Reshaping a nanobody against a Termititenax response regulator

The target, a two-component system response regulator from Termititenax (possibly a single domain of it): MAHKIFIIDDEKSILFLSKAILVTAGYSVSTESDSTRAYQAVLNAKPDLILMDIAMPEVNGIELARNIRANPTLKDTHIFALTGMPELINEHNRIYFEKIIIKPFHMDSLLAELKNFFAGQIVAAYAEKK

The starting nanobody: QVKLQESGGGLVQPGESLTLSCAVSVRIFSISDWGWYRQAPGKQREMVASIFSRGETHYLDSVKGRFTVSRDNTKNTVKLQMNSLKPEDTAIYYCNAALQPDVIITFYWGQGTQVTVSS

Folding the sequences together gives this model.
């Protein structure tokens, strides 16, 4: 059974590459590049996880995440922010997201994080001198 | 597995005090900030107090002067001293930790502890 991932990012090249890699890894992937259509597209797809860019034109990802969290039919949908502007997520609005993945990132790191997330594991990656 | 566990909740009278504590089940070296959040029935979870690695604190306006957050980086704990409690402070209180060892920031939440201030 393939987990359903929905990727929202106005940069189409990021969507194309990310989709290809995640599909190869065994996920069912949908994408949306138009922030004004993203809410309805998510509602129709009812994904397990959204990878969401925050700094999008027209509708920013904070407002979109808030609207998704407000809809009880999407209560089981998880949201990771995937963004080059992590500072937009602060102590007040972090309640909408499980994680922030800061661009640029290696796809291997994203794949490992997704594997751990869907396995129900909470992985604390910490820096400790050996 | 990283687990946060709150303690110190309970039923109190208006004007009384409670101290909430939150501890991590395993040793973590990269907690950037802690926070206390609360959720009353039918409401969205809201920030009550936050404390950053350098000791800066932020508070919800309605609790300023009554609540004090503190952290112990050696023990990986955070506490919320809640004085002059009012019925409107009644909620489930959650601790939150943000870990940033690399390019991934993970938000960890406790299971919550009930605070009830009788009217």
């Amino acid at each position: 059974m393939a987990h359903k991932i929905f990727i929202i990012d106005d940069e189409k090249s990021i969507l194309f590459l990310s989709k290809a890699i995640l599909v190869t890894a065994g996920y069912s992937v949908s994408t949306e590049s138009d922030s004004t259509r993203a809410y309805q597209a998510v509602l129709n797809a009812k994904p397990d996880l959204i990878l969401m860019d925050i700094a999008m034109p027209e509708v920013n990802g904070i407002e979109l995440a808030r609207n998704i969290r407000a809809n009880p039919t999407l209560k089981d949908t998880h949201i990771f922010a995937l963004t080059g502007m992590p500072e937009l997520i602060n102590e007040h609005n972090r309640i909408y997201f499980e994680k922030i993945i800061i661009k640029p990132f290696h796809m291997d790191s994203l794949l490992a994080e997704l594997k751990n997330f869907f396995a129900g594991q909470i992985v604390a990656a910490y820096a400790e001198k050996k | 597995q990283v687990k946060l566990q709150e303690s110190g909740g309970g039923l109190v009278q208006p004007g009384e005090s409670l101290t909430l504590s939150c501890a991590v089940s395993v040793r973590i070296f990269s907690i950037s900030d802690w926070g206390w959040y609360r959720q009353a029935p039918g409401k969205q979870r809201e920030m009550v107090a936050s404390i950053f690695s350098r000791g800066e604190t932020h508070y919800l306006d309605s609790v300023k002067g009554r609540f004090t957050v503190s952290r112990d980086n050696t023990k990986n704990t955070v506490k919320l001293q809640m004085n002059s409690l009012k019925p409107e402070d009644t909620a489930i209180y959650y601790c939150n930790a943000a870990l940033q060892p690399d390019v991934i920031i993970t938000f960890y939440w406790g299971q919550g502890t009930q605070v009830t201030v009788s009217s």

The site spans a target strand from K99 to I102, helical residues R94, I95, Y96 and E113, and loop residues including I89, E91, H92, F97 and E98. The binder's CDR3 runs along that strand, with V103, I105 and F107 making backbone hydrogen bonds to target I102, I100 and E98, respectively. Binder D33 and N96 meet target R94, and binder H58 hydrogen bonds to target E91. The framework adds Y37, Q44, M47 and W109, which lie against the target between E91 and Y96.

Every structure and binding effect described here comes from computation, and none has been measured. Residues are numbered sequentially along each chain, without an antibody numbering scheme. Swaps are always in the binder, and each round is compared with the current lead, initially the starting nanobody.

Round 1. What happens when CDR3 takes N96I, I104E and F107L together? Prediction: affinity is much lower, and the variant cannot be reliably placed on the target. In the lead, binder N96 hydrogen bonds to target R94, I104 rests against target I101 and E113, and F107 nestles among target I89, R94, F97 and I100. Losing a polar partner, adding an acid near E113 and shrinking the ring could each contribute.

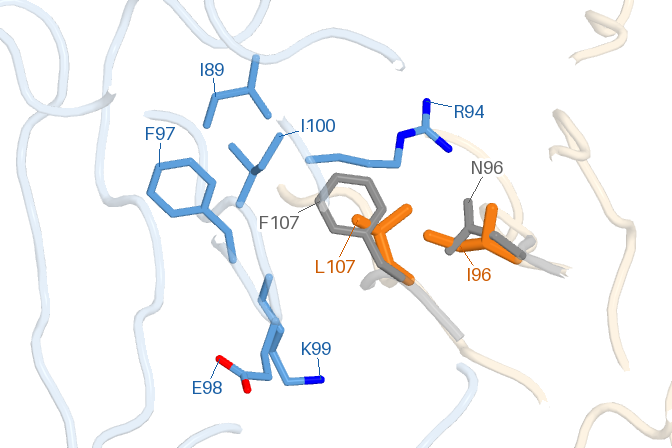
F107L and N96I, overlaid on the earlier design's pose near target I89, R94, F97 and I100, with old side chains gray, new ones orange and target residues blue. These views use one predicted model apiece and draw its polar contacts as dashes; the discussion ignores those that don't recur across predictions.

Round 2. Does F29A, in CDR1, make a difference? Prediction: the swap is harmless, with no clear gain. Neither the phenylalanine nor the alanine keeps a consistent contact with the target, so the ring appears to contribute little to this interface. The lead keeps F29.

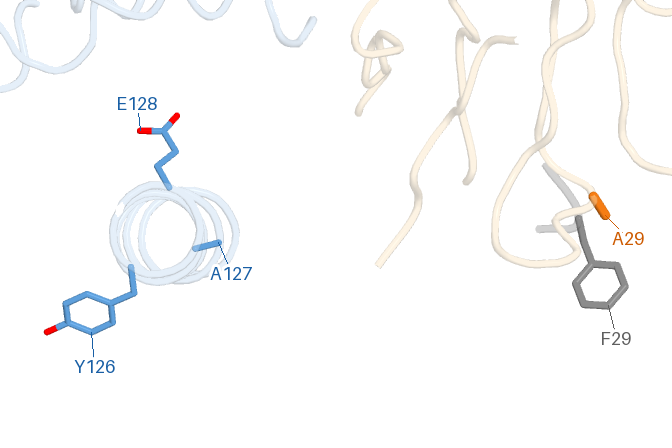
F29A, with target Y126, A127 and E128.

Round 3. How does the binder fare with D33G in CDR1 plus V103T and I105L in CDR3? Prediction: it is expected to be a far weaker binder. Glycine gives up the salt bridge from D33 to target R94. Both CDR3 positions keep their backbone hydrogen bonds, but leucine at 105 lies against target I100 only, whereas isoleucine also reaches I102. Either loss could matter, and this combination cannot separate them.

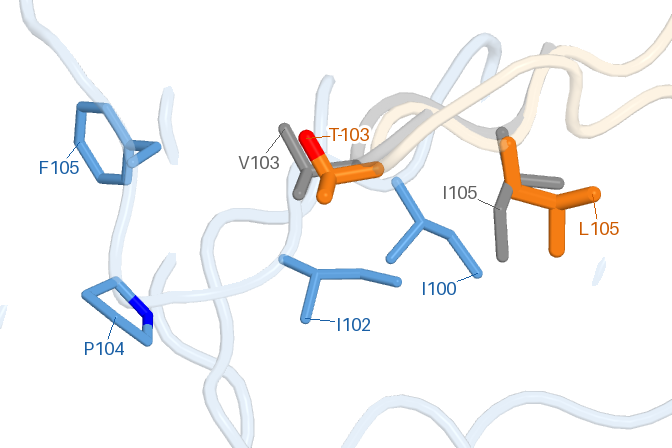
I105L and V103T, with target I100, I102, P104 and F105.

Round 4. What does D102G do in CDR3? Prediction: affinity is higher, and this variant becomes the current lead. Binder position 102 has no lasting target contact before or after, so direct contacts do not explain the gain. Glycine may let the loop turn more easily just ahead of the paired strand, or removing the charge may help. In this lead, binder T106 lies against target K99 as well as hydrogen bonding to it, and F107 also rests on target E98.

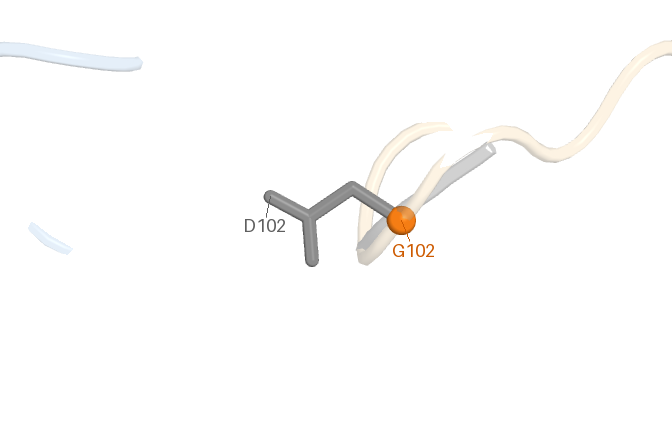
D102G, with no target residue near enough to be drawn.

Round 5. Where do S50G and H58R in CDR2, with F107Y in CDR3, leave the design? Prediction: the calculation disfavors the set. Binder 58 trades its hydrogen bond to target E91 for a salt bridge, position 50 loses a faint touch on E91, and binder F52 settles against that glutamate. Tyrosine at 107 keeps the backbone bond and its packing with target R94 and I100, but loses packing with I89, F97 and E98. The hydroxyl may fit this largely nonpolar pocket poorly, although the swap is not tested alone.

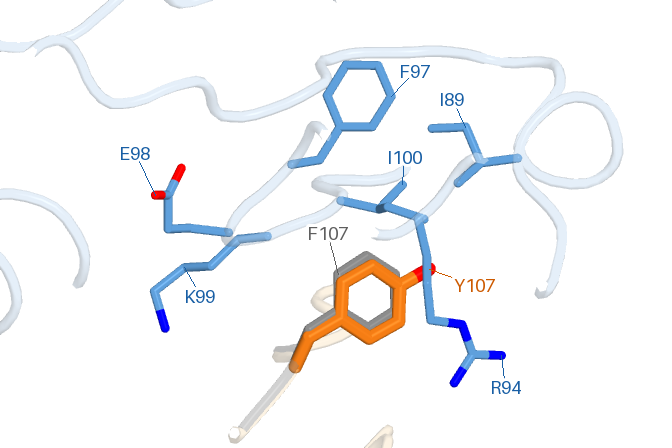
F107Y, with target I89, R94, F97, E98 and I100.

Round 6. What follows from F52Y in CDR2 with I105R and T106V in CDR3? Prediction: the trio is very harmful. Binder Y52 gains a hydrogen bond to target E91, but R105 loses packing with target I102 and brings positive charge near target R94. Valine, lacking threonine's hydroxyl, cannot hydrogen bond to target K99. Binder F107 also loses its backbone bond to target E98, and M47 its contact with target H92. Disturbed strand pairing plausibly outweighs the new bond.

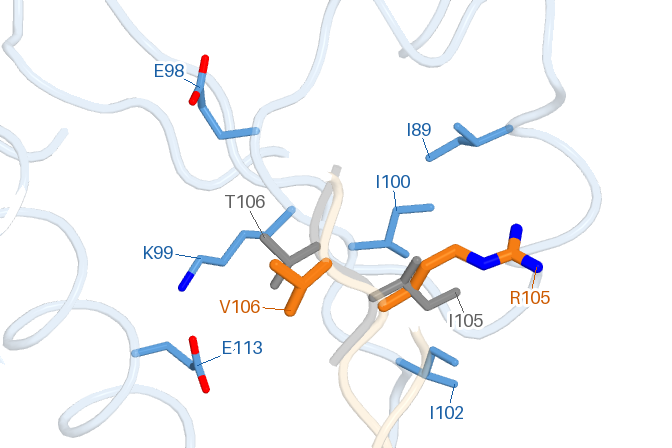
I105R and T106V, with target E98, K99, I100 and I102.

Round 7. Is anything altered by R54G, in CDR2? Prediction: affinity is essentially unchanged. Neither residue engages the target consistently, which probably explains why a long, charged side chain can go. Binder Q44 picks up packing against target Y96, to no clear benefit, and the lead retains R54.

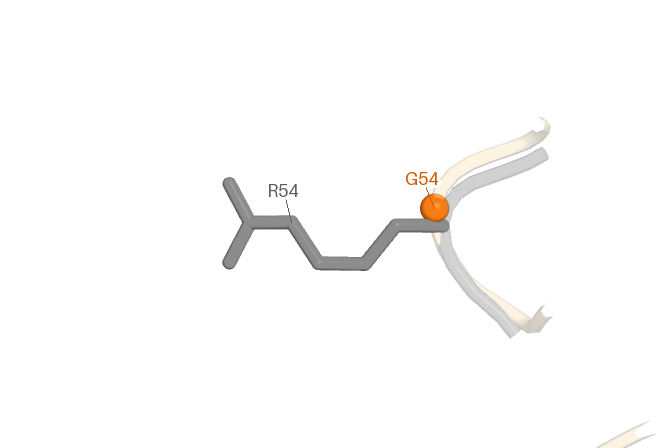
R54G, with no target residue within drawing range.

Round 8. What comes of lengthening an acid in CDR1 by one carbon, with D33E? Prediction: the variant is expected to be a weaker binder. The salt bridge to target R94 survives, but the longer side chain brings its negative charge near target E91. Binder F107 also loses touch with target I89, while H58 gains packing against E91. Aspartate seems to have the reach to serve the arginine while staying clear of the neighboring acid.

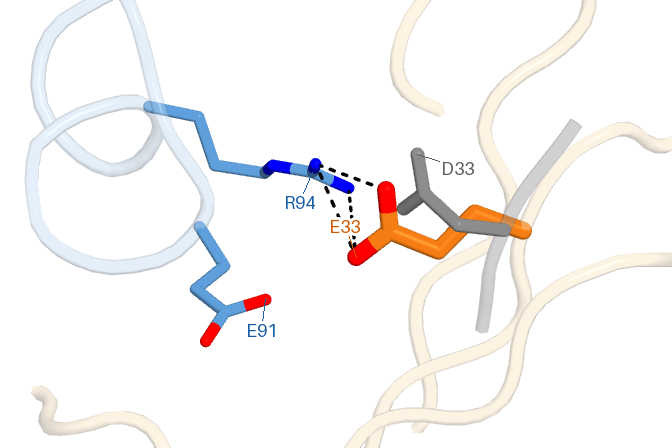
D33E, with target E91 and R94.

Round 9. How does CDR3 respond to I104W, I105V and F107E? Prediction: affinity is far lower, and no dependable binding arrangement emerges. The original side chains cover target I101 and E113 from position 104, I100 and I102 from 105, and the pocket around F97 from 107. Burying a glutamate in that pocket is likely to be costly, but the bulkier tryptophan and shorter valine may share the blame.

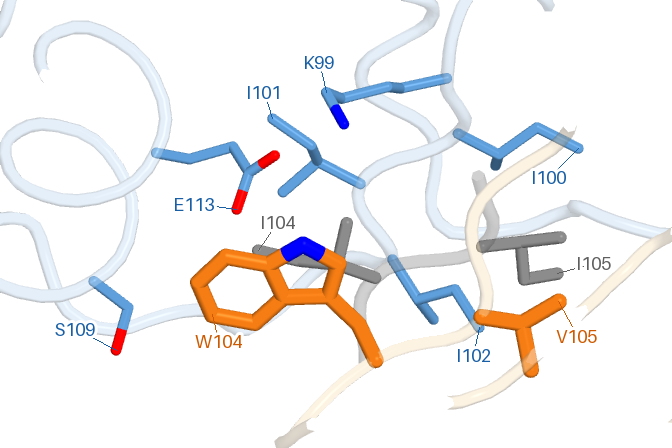
I104W and I105V, overlaid on the earlier design's pose near target I100, I101, I102 and E113.

Round 10. What is the effect of I104D alone, in CDR3? Prediction: the calculation strongly disfavors it. The aspartate still touches target I101 and adds a hydrogen bond to the backbone of target I102. However, it puts a negative charge beside target E113, where isoleucine offers a neutral surface, and binder V103 loses its backbone bond to I102. Repulsion and loosened pairing are the likely costs, and the former may apply to I104E in round 1 too.

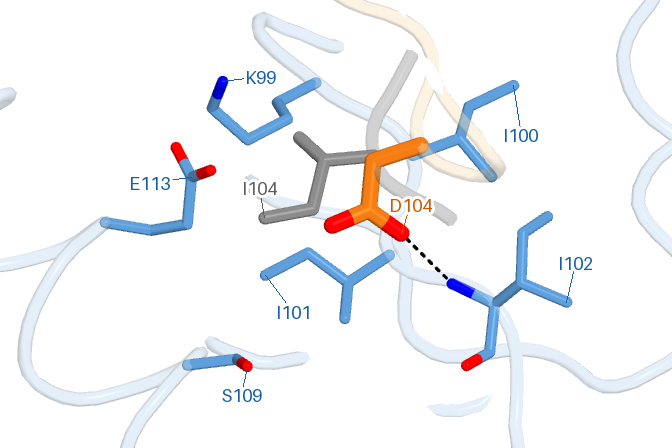
I104D, with target I101, I102 and E113.

Round 11. What if D33Y in CDR1 joins N96W and F107Y in CDR3? Prediction: this is expected to be a much weaker binder, and its position on the target is uncertain. In the lead, all three positions meet target R94, through a salt bridge, a hydrogen bond and ring packing, respectively. Large aromatics at 33 and 96 probably strip the arginine of its polar partners and crowd its surroundings.

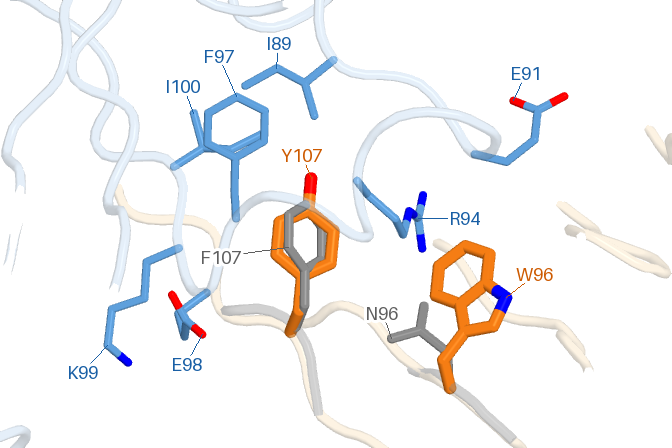
F107Y and N96W, overlaid on the earlier design's pose near target E91, R94, F97 and I100.

Round 12. And if D33Y and F107Y come with T106I in CDR3, leaving N96 in place? Prediction: the combination is highly harmful, again with no trustworthy model of the complex. Tyrosine lacks the charge that pairs binder D33 with target R94, and isoleucine lacks the hydroxyl that T106 offers target K99. F107Y still allows a defined complex in round 5, which casts suspicion on D33Y without isolating it.

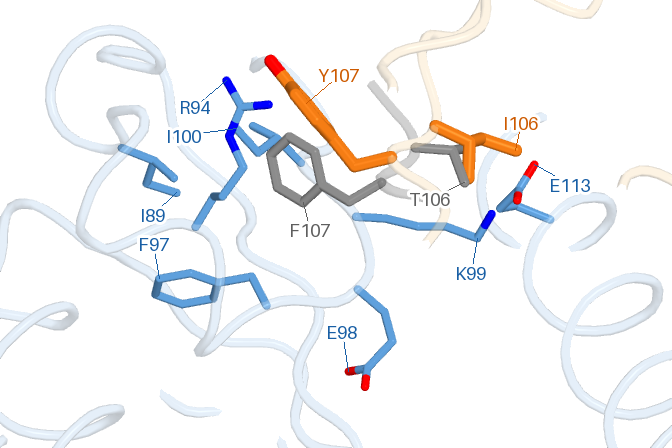
F107Y and T106I, overlaid on the earlier design's pose near target R94, F97, K99 and I100.

Round 13. How do F52L in CDR2 and V103D and I105V in CDR3 work out? Prediction: affinity is lower. The backbone bonds at binder 103 and 105 hold, but valine at 105 touches target I100 without reaching I102, and leucine at 52 loses a glancing contact with target E91. Every replacement of I105 that yields a defined complex loses the I102 contact, suggesting that isoleucine's shape matters, though other swaps always accompany it.

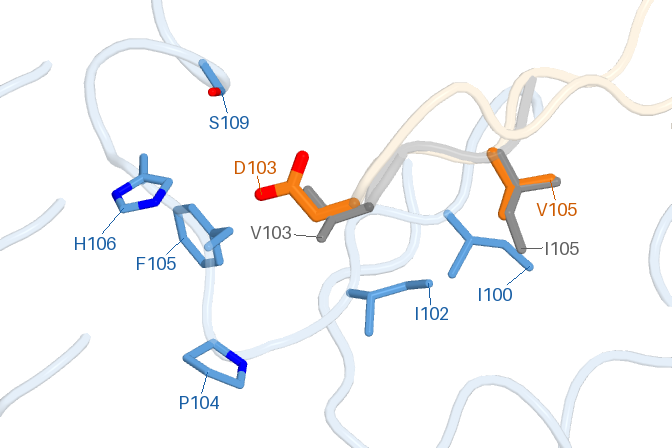
I105V and V103D, with target I100, I102, P104 and F105.

Round 14. What does V103T do by itself in CDR3? Prediction: it is harmless but brings no clear advantage, so the lead keeps valine. Threonine has a similar branched shape and preserves the backbone hydrogen bond to target I102. The large drop in round 3 therefore probably comes from D33G, I105L or both.

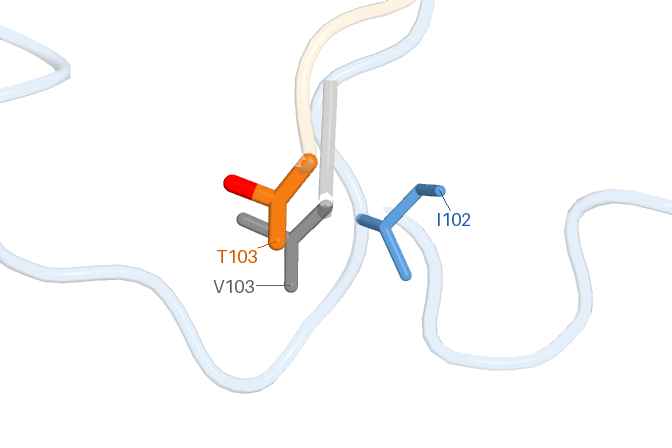
V103T, with target I102.

Round 15. Taken alone, how does F107L in CDR3 compare with the lead? Prediction: the swap is harmful. Leucine keeps the backbone bond to target E98 and still touches target R94 and F97, but gives up packing with I89, E98 and I100. Being hydrophobic is apparently not enough, as the broad, flat ring reaches more of the pocket. The loss is smaller than in round 1, suggesting that N96I or I104E adds to that one.

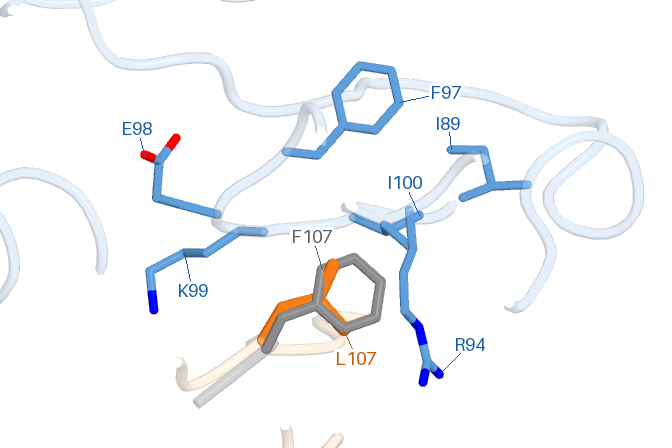
F107L, with target I89, R94, F97, E98 and I100.

Round 16. What about D33Q in CDR1, alongside V103L and F107Q in CDR3? Prediction: the set is heavily disfavored, and the calculation settles on no convincing complex. Neutral glutamine cannot reproduce the salt bridge from binder 33 to target R94, and at 107 it offers a polar amide in place of a ring. Leucine at 103 could in principle keep the backbone bond to target I102, but its own effect is unknown.

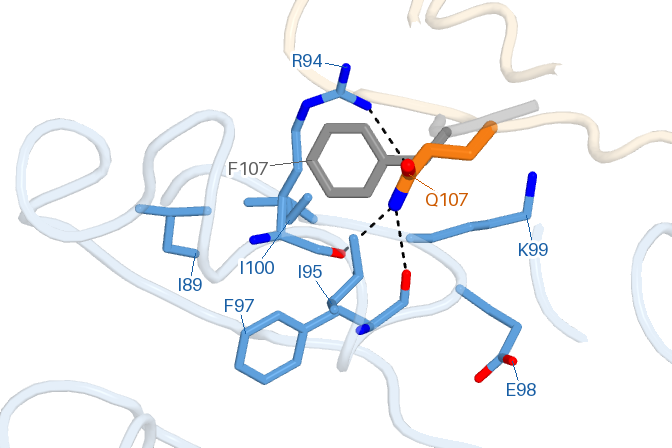
F107Q, with target I89, R94, F97 and I100.

Round 17. What results from I31V in CDR1 with Q100R and P101D in CDR3? Prediction: the variant is expected to be a stronger binder, and it becomes the current lead. Binder 31 and 101 have no regular target contact, and 100 only grazes target I102 before and after. Nearby, binder V103 gains packing against target I102, while I104 loses its contact with target I101. The loop may be settling differently, but the contacts do not clearly explain the gain, and no single swap can be credited.

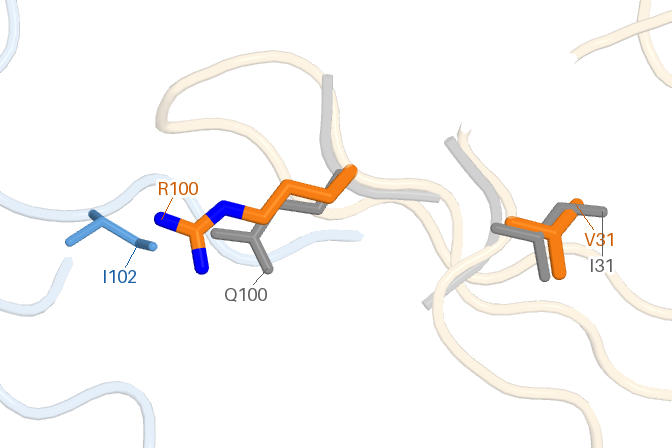
Q100R and I31V, with target I102.

The best design overall carries D102G, I31V, Q100R and P101D. Its predicted affinity is much higher than the starting nanobody's, and its interface is modelled with confidence.

Its sequence: QVKLQESGGGLVQPGESLTLSCAVSVRIFSVSDWGWYRQAPGKQREMVASIFSRGETHYLDSVKGRFTVSRDNTKNTVKLQMNSLKPEDTAIYYCNAALRDGVIITFYWGQGTQVTVSS

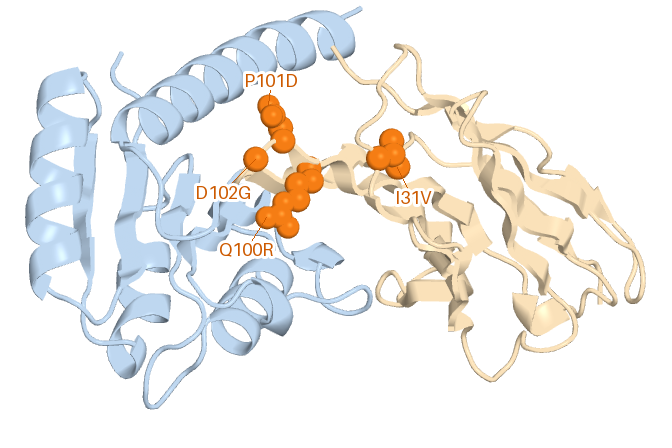
The whole final complex, with the target pale blue, the binder pale orange and side chains that differ from the start shown as orange spheres.

For this target, the predictions favor a CDR3 that pairs backbone to backbone with target E98, I100 and I102. Along it, they favor valine or threonine at binder 103, uncharged isoleucine at 104 beside target E113, and phenylalanine at 107 to fill the pocket of target I89, R94, F97 and I100. Target R94 appears best served by a short acid at binder 33. Isoleucine at 105, threonine's hydroxyl at 106 and the small polar N96 also look worth keeping, though that evidence comes only from combined swaps. Binder H58 and framework Y37, Q44, M47 and W109 complete the modelled interface, with the framework positions untested.

The predictions argue against an acid at binder 104, a longer acid at 33 and a smaller side chain at 107. Less directly, they argue against positive charge at 105, polar groups at 107 and bulky aromatics beside target R94. A new hydrogen bond or salt bridge does not ensure a better design. The computed gains come from positions with little or no target contact, chiefly binder 100 to 102, with the side chains that carry the interface left as they are.